Mutating a minibinder against an FPG-type domain-containing protein

The target was an FPG-type domain-containing protein, with this sequence: MKALVSQFHAIDITQLNRGGWLHPSTTYDWVWRTSKGAHVVTVTIAVRESALELSFPMESTRVLQRVSLAYSAGPHGGKRPWFTCPQCQRRVGVLYHIPSRPFFCRRCYSLAYPSQYHPRDRSYGRQHRMI

The starting binder had this sequence: MSERRRRINEKLRRRHLERADREGLDVGSYILGWNEDSDDKATFALYDENGRVLARRRYDKKDLDAIDQ

Every structure and every change in binding described here was computed, not measured.

The first design changed the binder's Ile31 to Leu and Thr43 to Ile. With both in place, predicted binding rose. Position 31, on the first strand, lay against the target's Trp21, Tyr28 and Trp30 before and after, while position 43, on the second strand, stayed against Trp21. Nonpolar side chains plausibly suited these aromatic rings, but neither mutation could be credited alone. This design became the template, the base for further mutations.

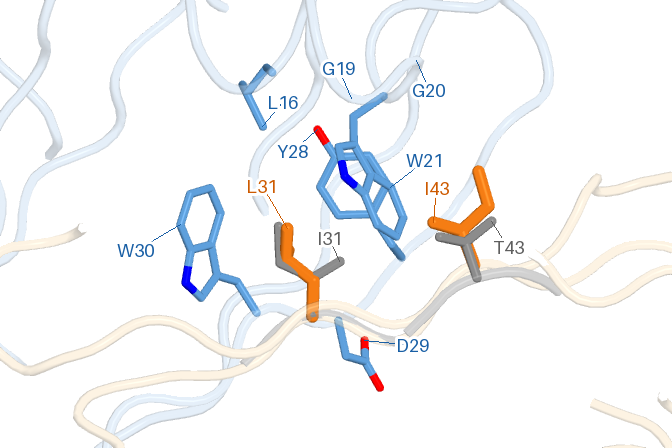
Binder Ile31 to Leu and Thr43 to Ile near target Trp21, Tyr28 and Trp30, with old side chains gray, new ones orange and target residues blue. Throughout, dashed lines are the polar contacts of just the one model drawn; only those that persist from model to model count as bonds in the text.

Next came Arg58 to Leu, on the binder's third strand. Essentially no effect on affinity was expected. The arginine had grazed the target's Gly19 and Gly20, whereas the leucine settled against Trp21. Meanwhile the binder's Arg56 lost contact with target Gly19, so gain and loss may have cancelled. The template kept Arg58.

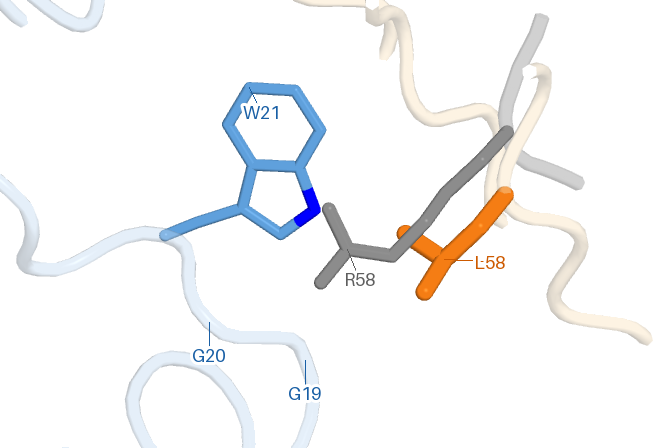
Binder Arg58 to Leu, beside target Gly19, Gly20 and Trp21.

Following Ser29 to Val and Asp37 to Phe, the binder was predicted to bind far more weakly. Its Ser29 had hydrogen-bonded to target Trp30 and rested against Trp32, while its loop residue Asp37 had only brushed target Ser25. The new design could not be placed reliably on the target. Losing the serine hydroxyl was a reasonable suspect, though the pair left the cause open.

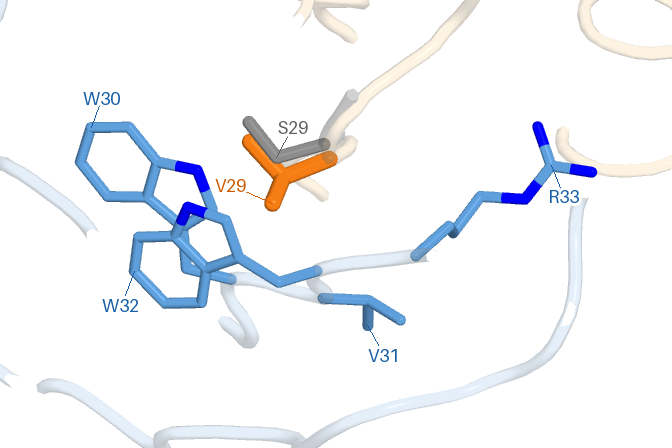
Binder Ser29 to Val, laid onto the earlier pose, near target Trp30 and Trp32.

For Glu36 to Lys, in a binder loop, the computed verdict was worsened binding. The glutamate had made a backbone hydrogen bond with target Ser25, a hydrogen bond to Thr27 and a salt bridge with Arg48. The lysine merely leaned on Ser25, and binder Arg56 lost contact with target Gly19. A positive charge was probably a poor match for the target's nearby arginine.

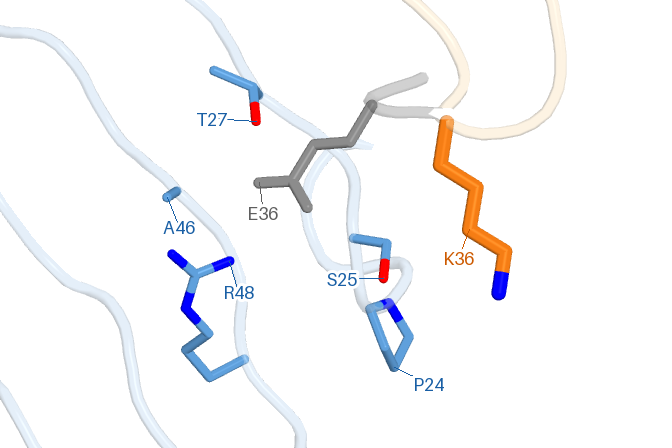
Binder Glu36 to Lys, with target Ser25, Thr27 and Arg48.

Modelling Ile43 to Gly placed the binder above the template. The isoleucine had pressed against target Trp21, the glycine hardly reached it, and binder Arg56 lost its contact with target Gly19. These contacts did not explain the gain, and smaller was not simply better, since isoleucine had arrived in an improved design. Gly43 was carried forward.

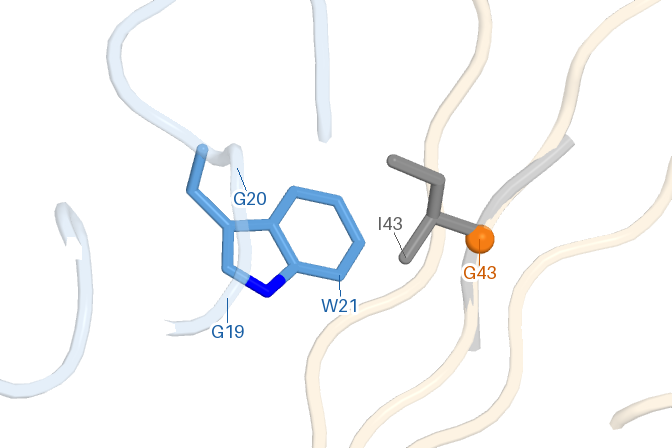
Binder Ile43 to Gly, near target Gly19, Gly20 and Trp21.

With Gly28 to Asp in the binder's first strand, predicted binding fell sharply. The glycine had paired its backbone with that of target Arg33, and the aspartate design had no trustworthy bound structure. The position may have lacked room for a side chain, or needed a backbone shape that glycine adopts most easily.

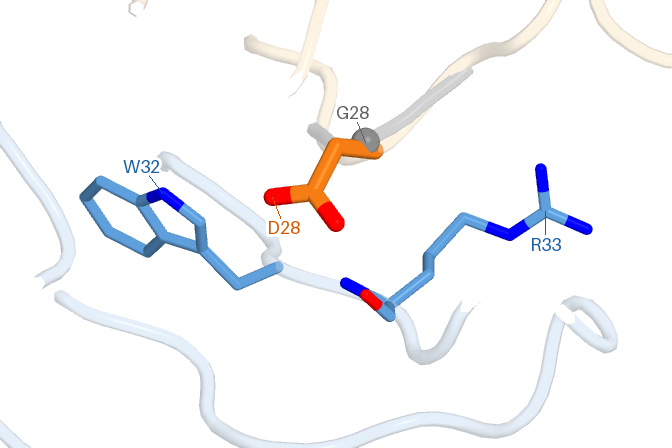
Binder Gly28 to Asp, laid onto the earlier pose, beside target Trp32 and Arg33.

The next design changed Arg56 to Glu, on the binder's third strand. The expected effect on affinity was beneficial. The arginine had skimmed the target's Gln15, Arg18 and Gly19, and the glutamate was similarly peripheral, near Gly19 and Trp21. However, binder Arg58 gained a hydrogen bond to the backbone of target Gly20. That bond may have helped, as may removing a positive charge near target Arg18. Glu56 joined the template.

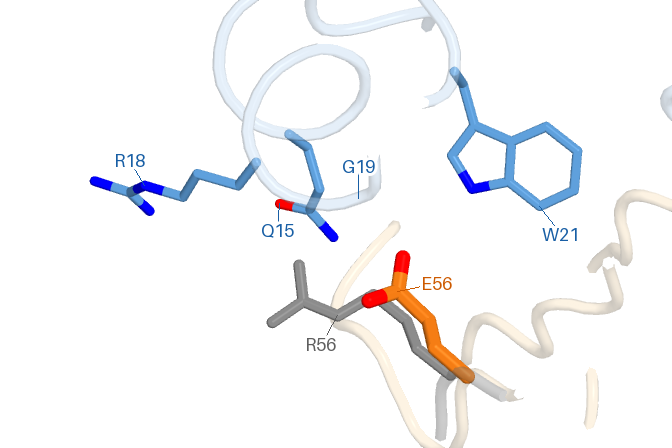
Binder Arg56 to Glu, with target Gln15, Arg18, Gly19 and Trp21.

Following His16 to Tyr and Leu31 to Ser, the binder was predicted to hold the target more weakly. Position 16, in its first helix, made no lasting target contact either way. Ser31 still met target Trp21 and Trp30 but lost Tyr28, while binder Val53 gained a backbone hydrogen bond to target Gln15. A polar hydroxyl among aromatic rings may have been costly, although an effect of Tyr16 could not be excluded.

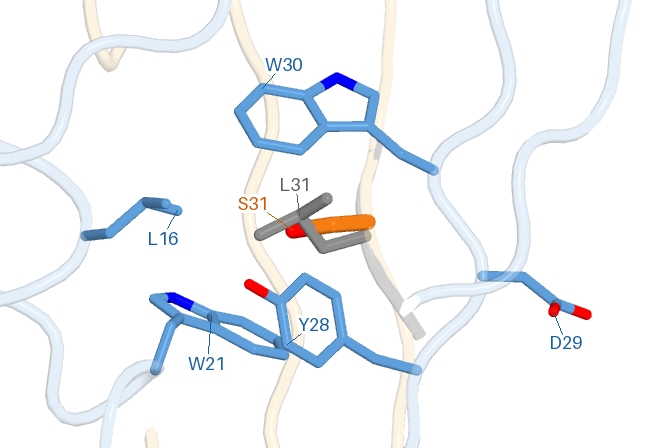
Binder Leu31 to Ser, among target Trp21, Tyr28 and Trp30.

For Leu31 to Ala in the binder, the computed verdict was roughly steady binding. Like serine, alanine kept target Trp21 and Trp30 and lost Tyr28. Binder Val53 again gained its bond to target Gln15, while binder Arg58 lost its bond to target Gly20. Reaching Tyr28 therefore seemed dispensable, and nonpolar character perhaps mattered more than size. The template kept Leu31.

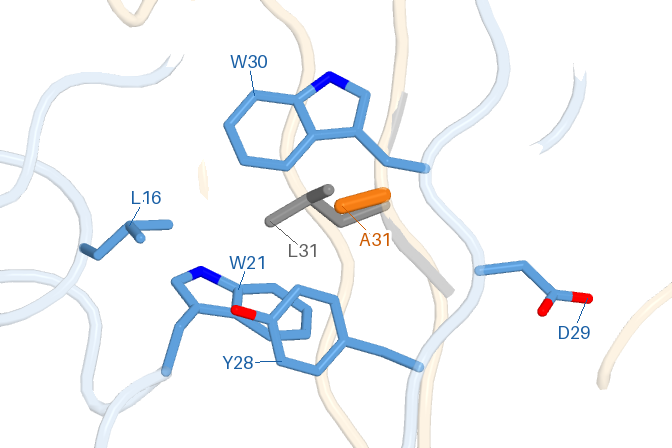
Binder Leu31 to Ala, among target Trp21, Tyr28 and Trp30.

The prediction for Tyr30 to Val, on the binder's first strand, put the design below the template. Both residues made a backbone hydrogen bond with target Val31, but only tyrosine also lay against Val31 and Arg33. Valine generally suits strands, yet it was apparently too short to replace the ring.

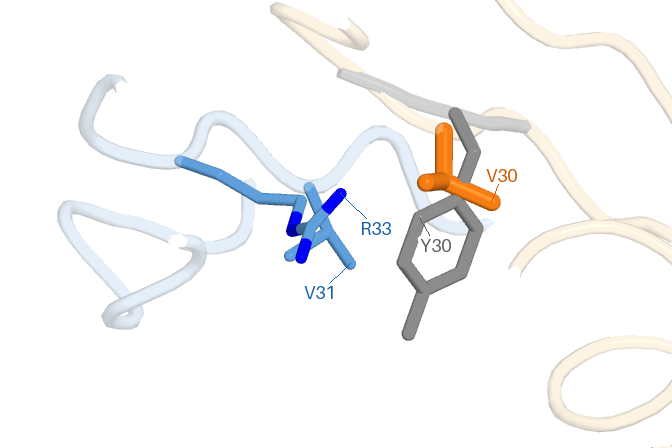
Binder Tyr30 to Val, beside target Val31 and Arg33.

With Leu17 to Gln and Tyr30 to Glu in the binder, modelled binding dropped steeply. Leu17, in the first helix, had lightly touched target Arg33. Neither new residue held a stable target contact, the backbone pairing with target Val31 disappeared, and the binder shifted position. Losing the ring probably contributed, but the two mutations were not separated.

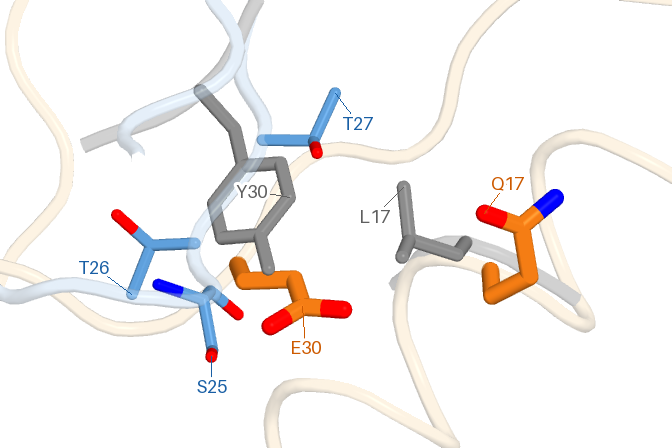
Binder Leu17 to Gln and Tyr30 to Glu, with the old binder laid onto the new pose, and target Ser25, Thr26 and Thr27.

Then came Trp34 to Phe, further along the binder's first strand. Its predicted effect on affinity was detrimental. Both residues made the same backbone hydrogen bond with target Thr27, so the contacts offered no explanation. The larger ring might have supported the binder's own fold.

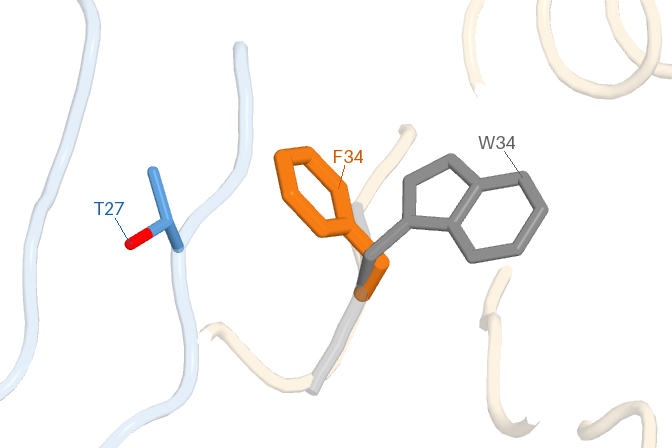
Binder Trp34 to Phe, next to target Thr27.

Following Val27 to Asp, in the loop before the first strand, the binder was expected to bind much more weakly. The valine had made only glancing contact with target Arg33 and Thr34, and no dependable placement emerged for the new design. Such light contacts hardly accounted for the loss, but a charge here might have disturbed the entry into the strand.

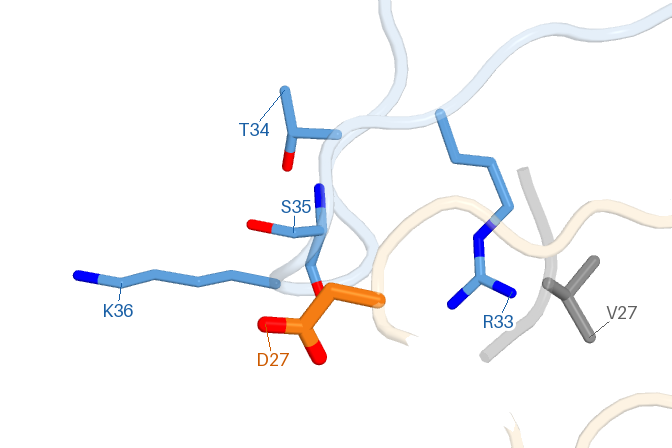
Binder Val27 to Asp, laid onto the earlier pose, near target Arg33 and Thr34.

For Gly33 to Leu, within the binder's first strand, the computed verdict was greatly worsened binding. The glycine had scarcely met target Trp21, Thr27 and Tyr28. The leucine pressed against Trp21, Thr26 and Tyr28, but binder Leu31 and Ala45 lost their contact with Trp21, and binder Glu36 lost its hydrogen bond to Thr27. The added bulk seemed to make its own contacts at its neighbours' expense.

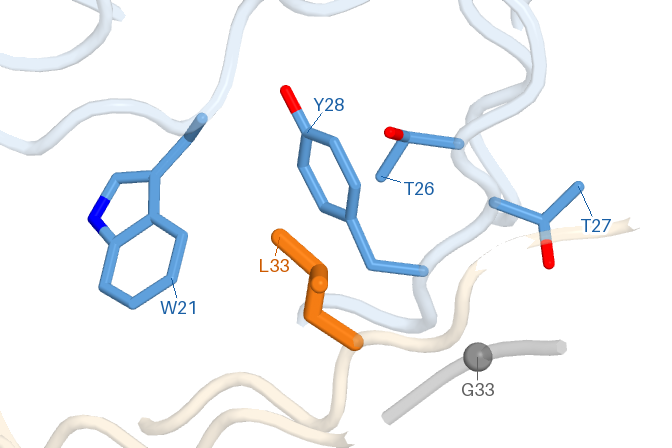
Binder Gly33 to Leu, with target Trp21, Thr26, Thr27 and Tyr28.

Modelling Val27 to Tyr together with Ser29 to Ile placed the binder far below the template. The tyrosine lay against target Arg33 and hydrogen-bonded to it. The isoleucine touched target Trp30 and Trp32 but lacked serine's hydrogen bond. Binder Tyr47 also came away from target Trp30, and binder Arg58 lost its bond to target Gly20. These losses apparently outweighed the gains, though either mutation could have been responsible.

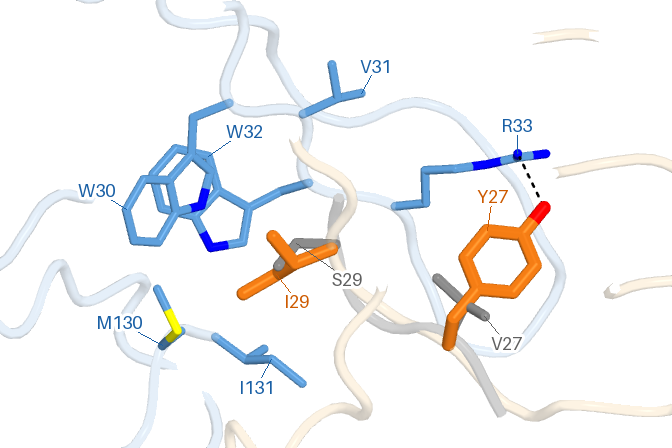
Binder Val27 to Tyr and Ser29 to Ile, near target Trp30, Trp32 and Arg33.

With Ser29 to Val alone in the binder, predicted binding fell a long way. Valine contacted target Trp30, Trp32 and Ile131, but the hydrogen bond to Trp30 was gone, and binder Tyr47 again lost that ring. This isolated position 29 and suggested a shared cause for both earlier designs that replaced the serine: a small hydroxyl seemed to fit where a branched, nonpolar side chain did not.

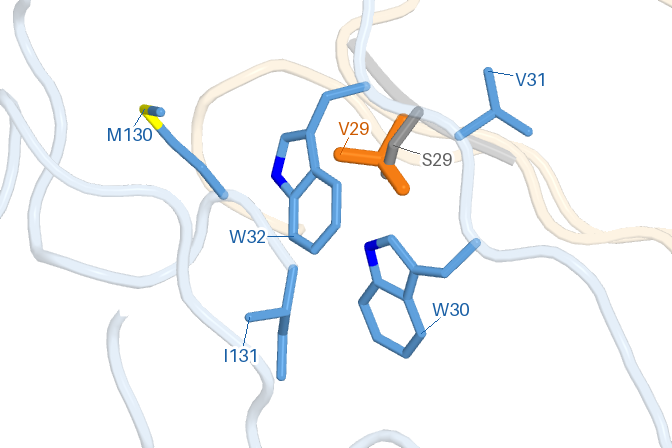
Binder Ser29 to Val, with target Trp30, Trp32 and Ile131.

Another design returned the binder's Leu31 to Ile. No appreciable effect on affinity was expected. Both side chains nestled against target Trp21, Tyr28 and Trp30, and the template kept leucine. This hinted that the first design's gain had come from position 43, although the surrounding residues had since changed.

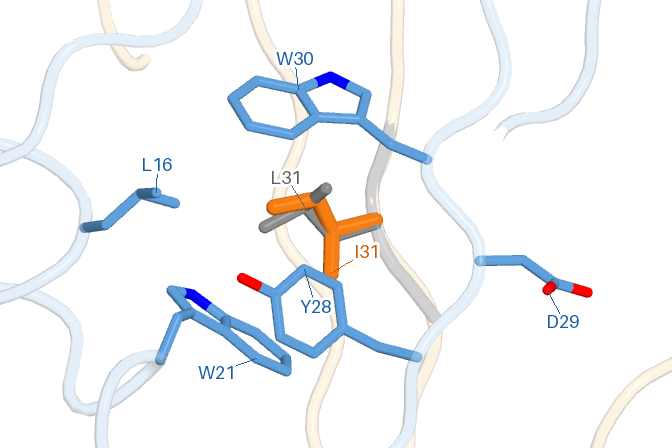
Binder Leu31 to Ile, among target Trp21, Tyr28 and Trp30.

The best design overall carried Ile31 to Leu, Thr43 to Gly and Arg56 to Glu. It was predicted to bind far better than the starting binder, and its interface was modelled with confidence. Its sequence was: MSERRRRINEKLRRRHLERADREGLDVGSYLLGWNEDSDDKAGFALYDENGRVLAERRYDKKDLDAIDQ

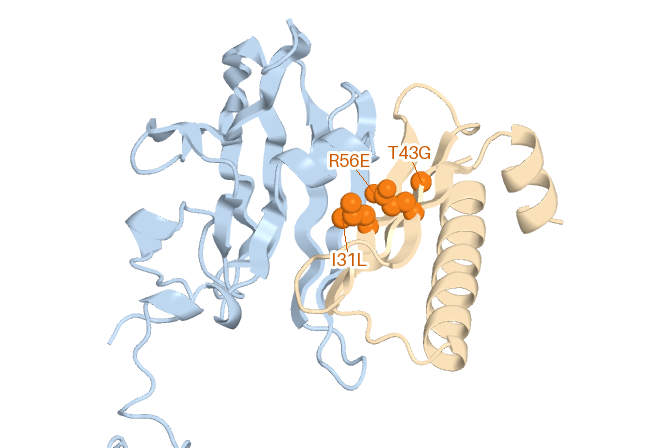
The whole final complex, with the target pale blue, the binder pale orange and the side chains that differ from the start as orange spheres.

What, then, did this target want? The predictions favored a binder strand paired with the target's own, through backbone hydrogen bonds from binder Gly28, Tyr30, Leu32, Trp34 and Glu36 to target Arg33, Val31, Asp29, Thr27 and Ser25, respectively. Along that stretch of the binder, they favored glycine at 28 and 33, a small hydrogen-bonding serine at 29, tyrosine at 30, tryptophan at 34 and an acid at 36, facing target Arg48. Position 31 accepted nonpolar side chains from alanine to leucine.

Beside that strand, the favored binder set Ala45 and Arg58 against target Trp21, with Arg58 also bonding to the backbone of target Gly19 and Gly20. Its Tyr47 lay against target Trp30 and Gln15, and its Gly51 and Val53 also engaged Gln15. The predictions preferred glycine at binder position 43 and glutamate at 56. In the binder, they argued against aspartate at 27 or 28, branched nonpolar residues at 29, loss of the ring at 30, bulk at 33 and a positive charge at 36.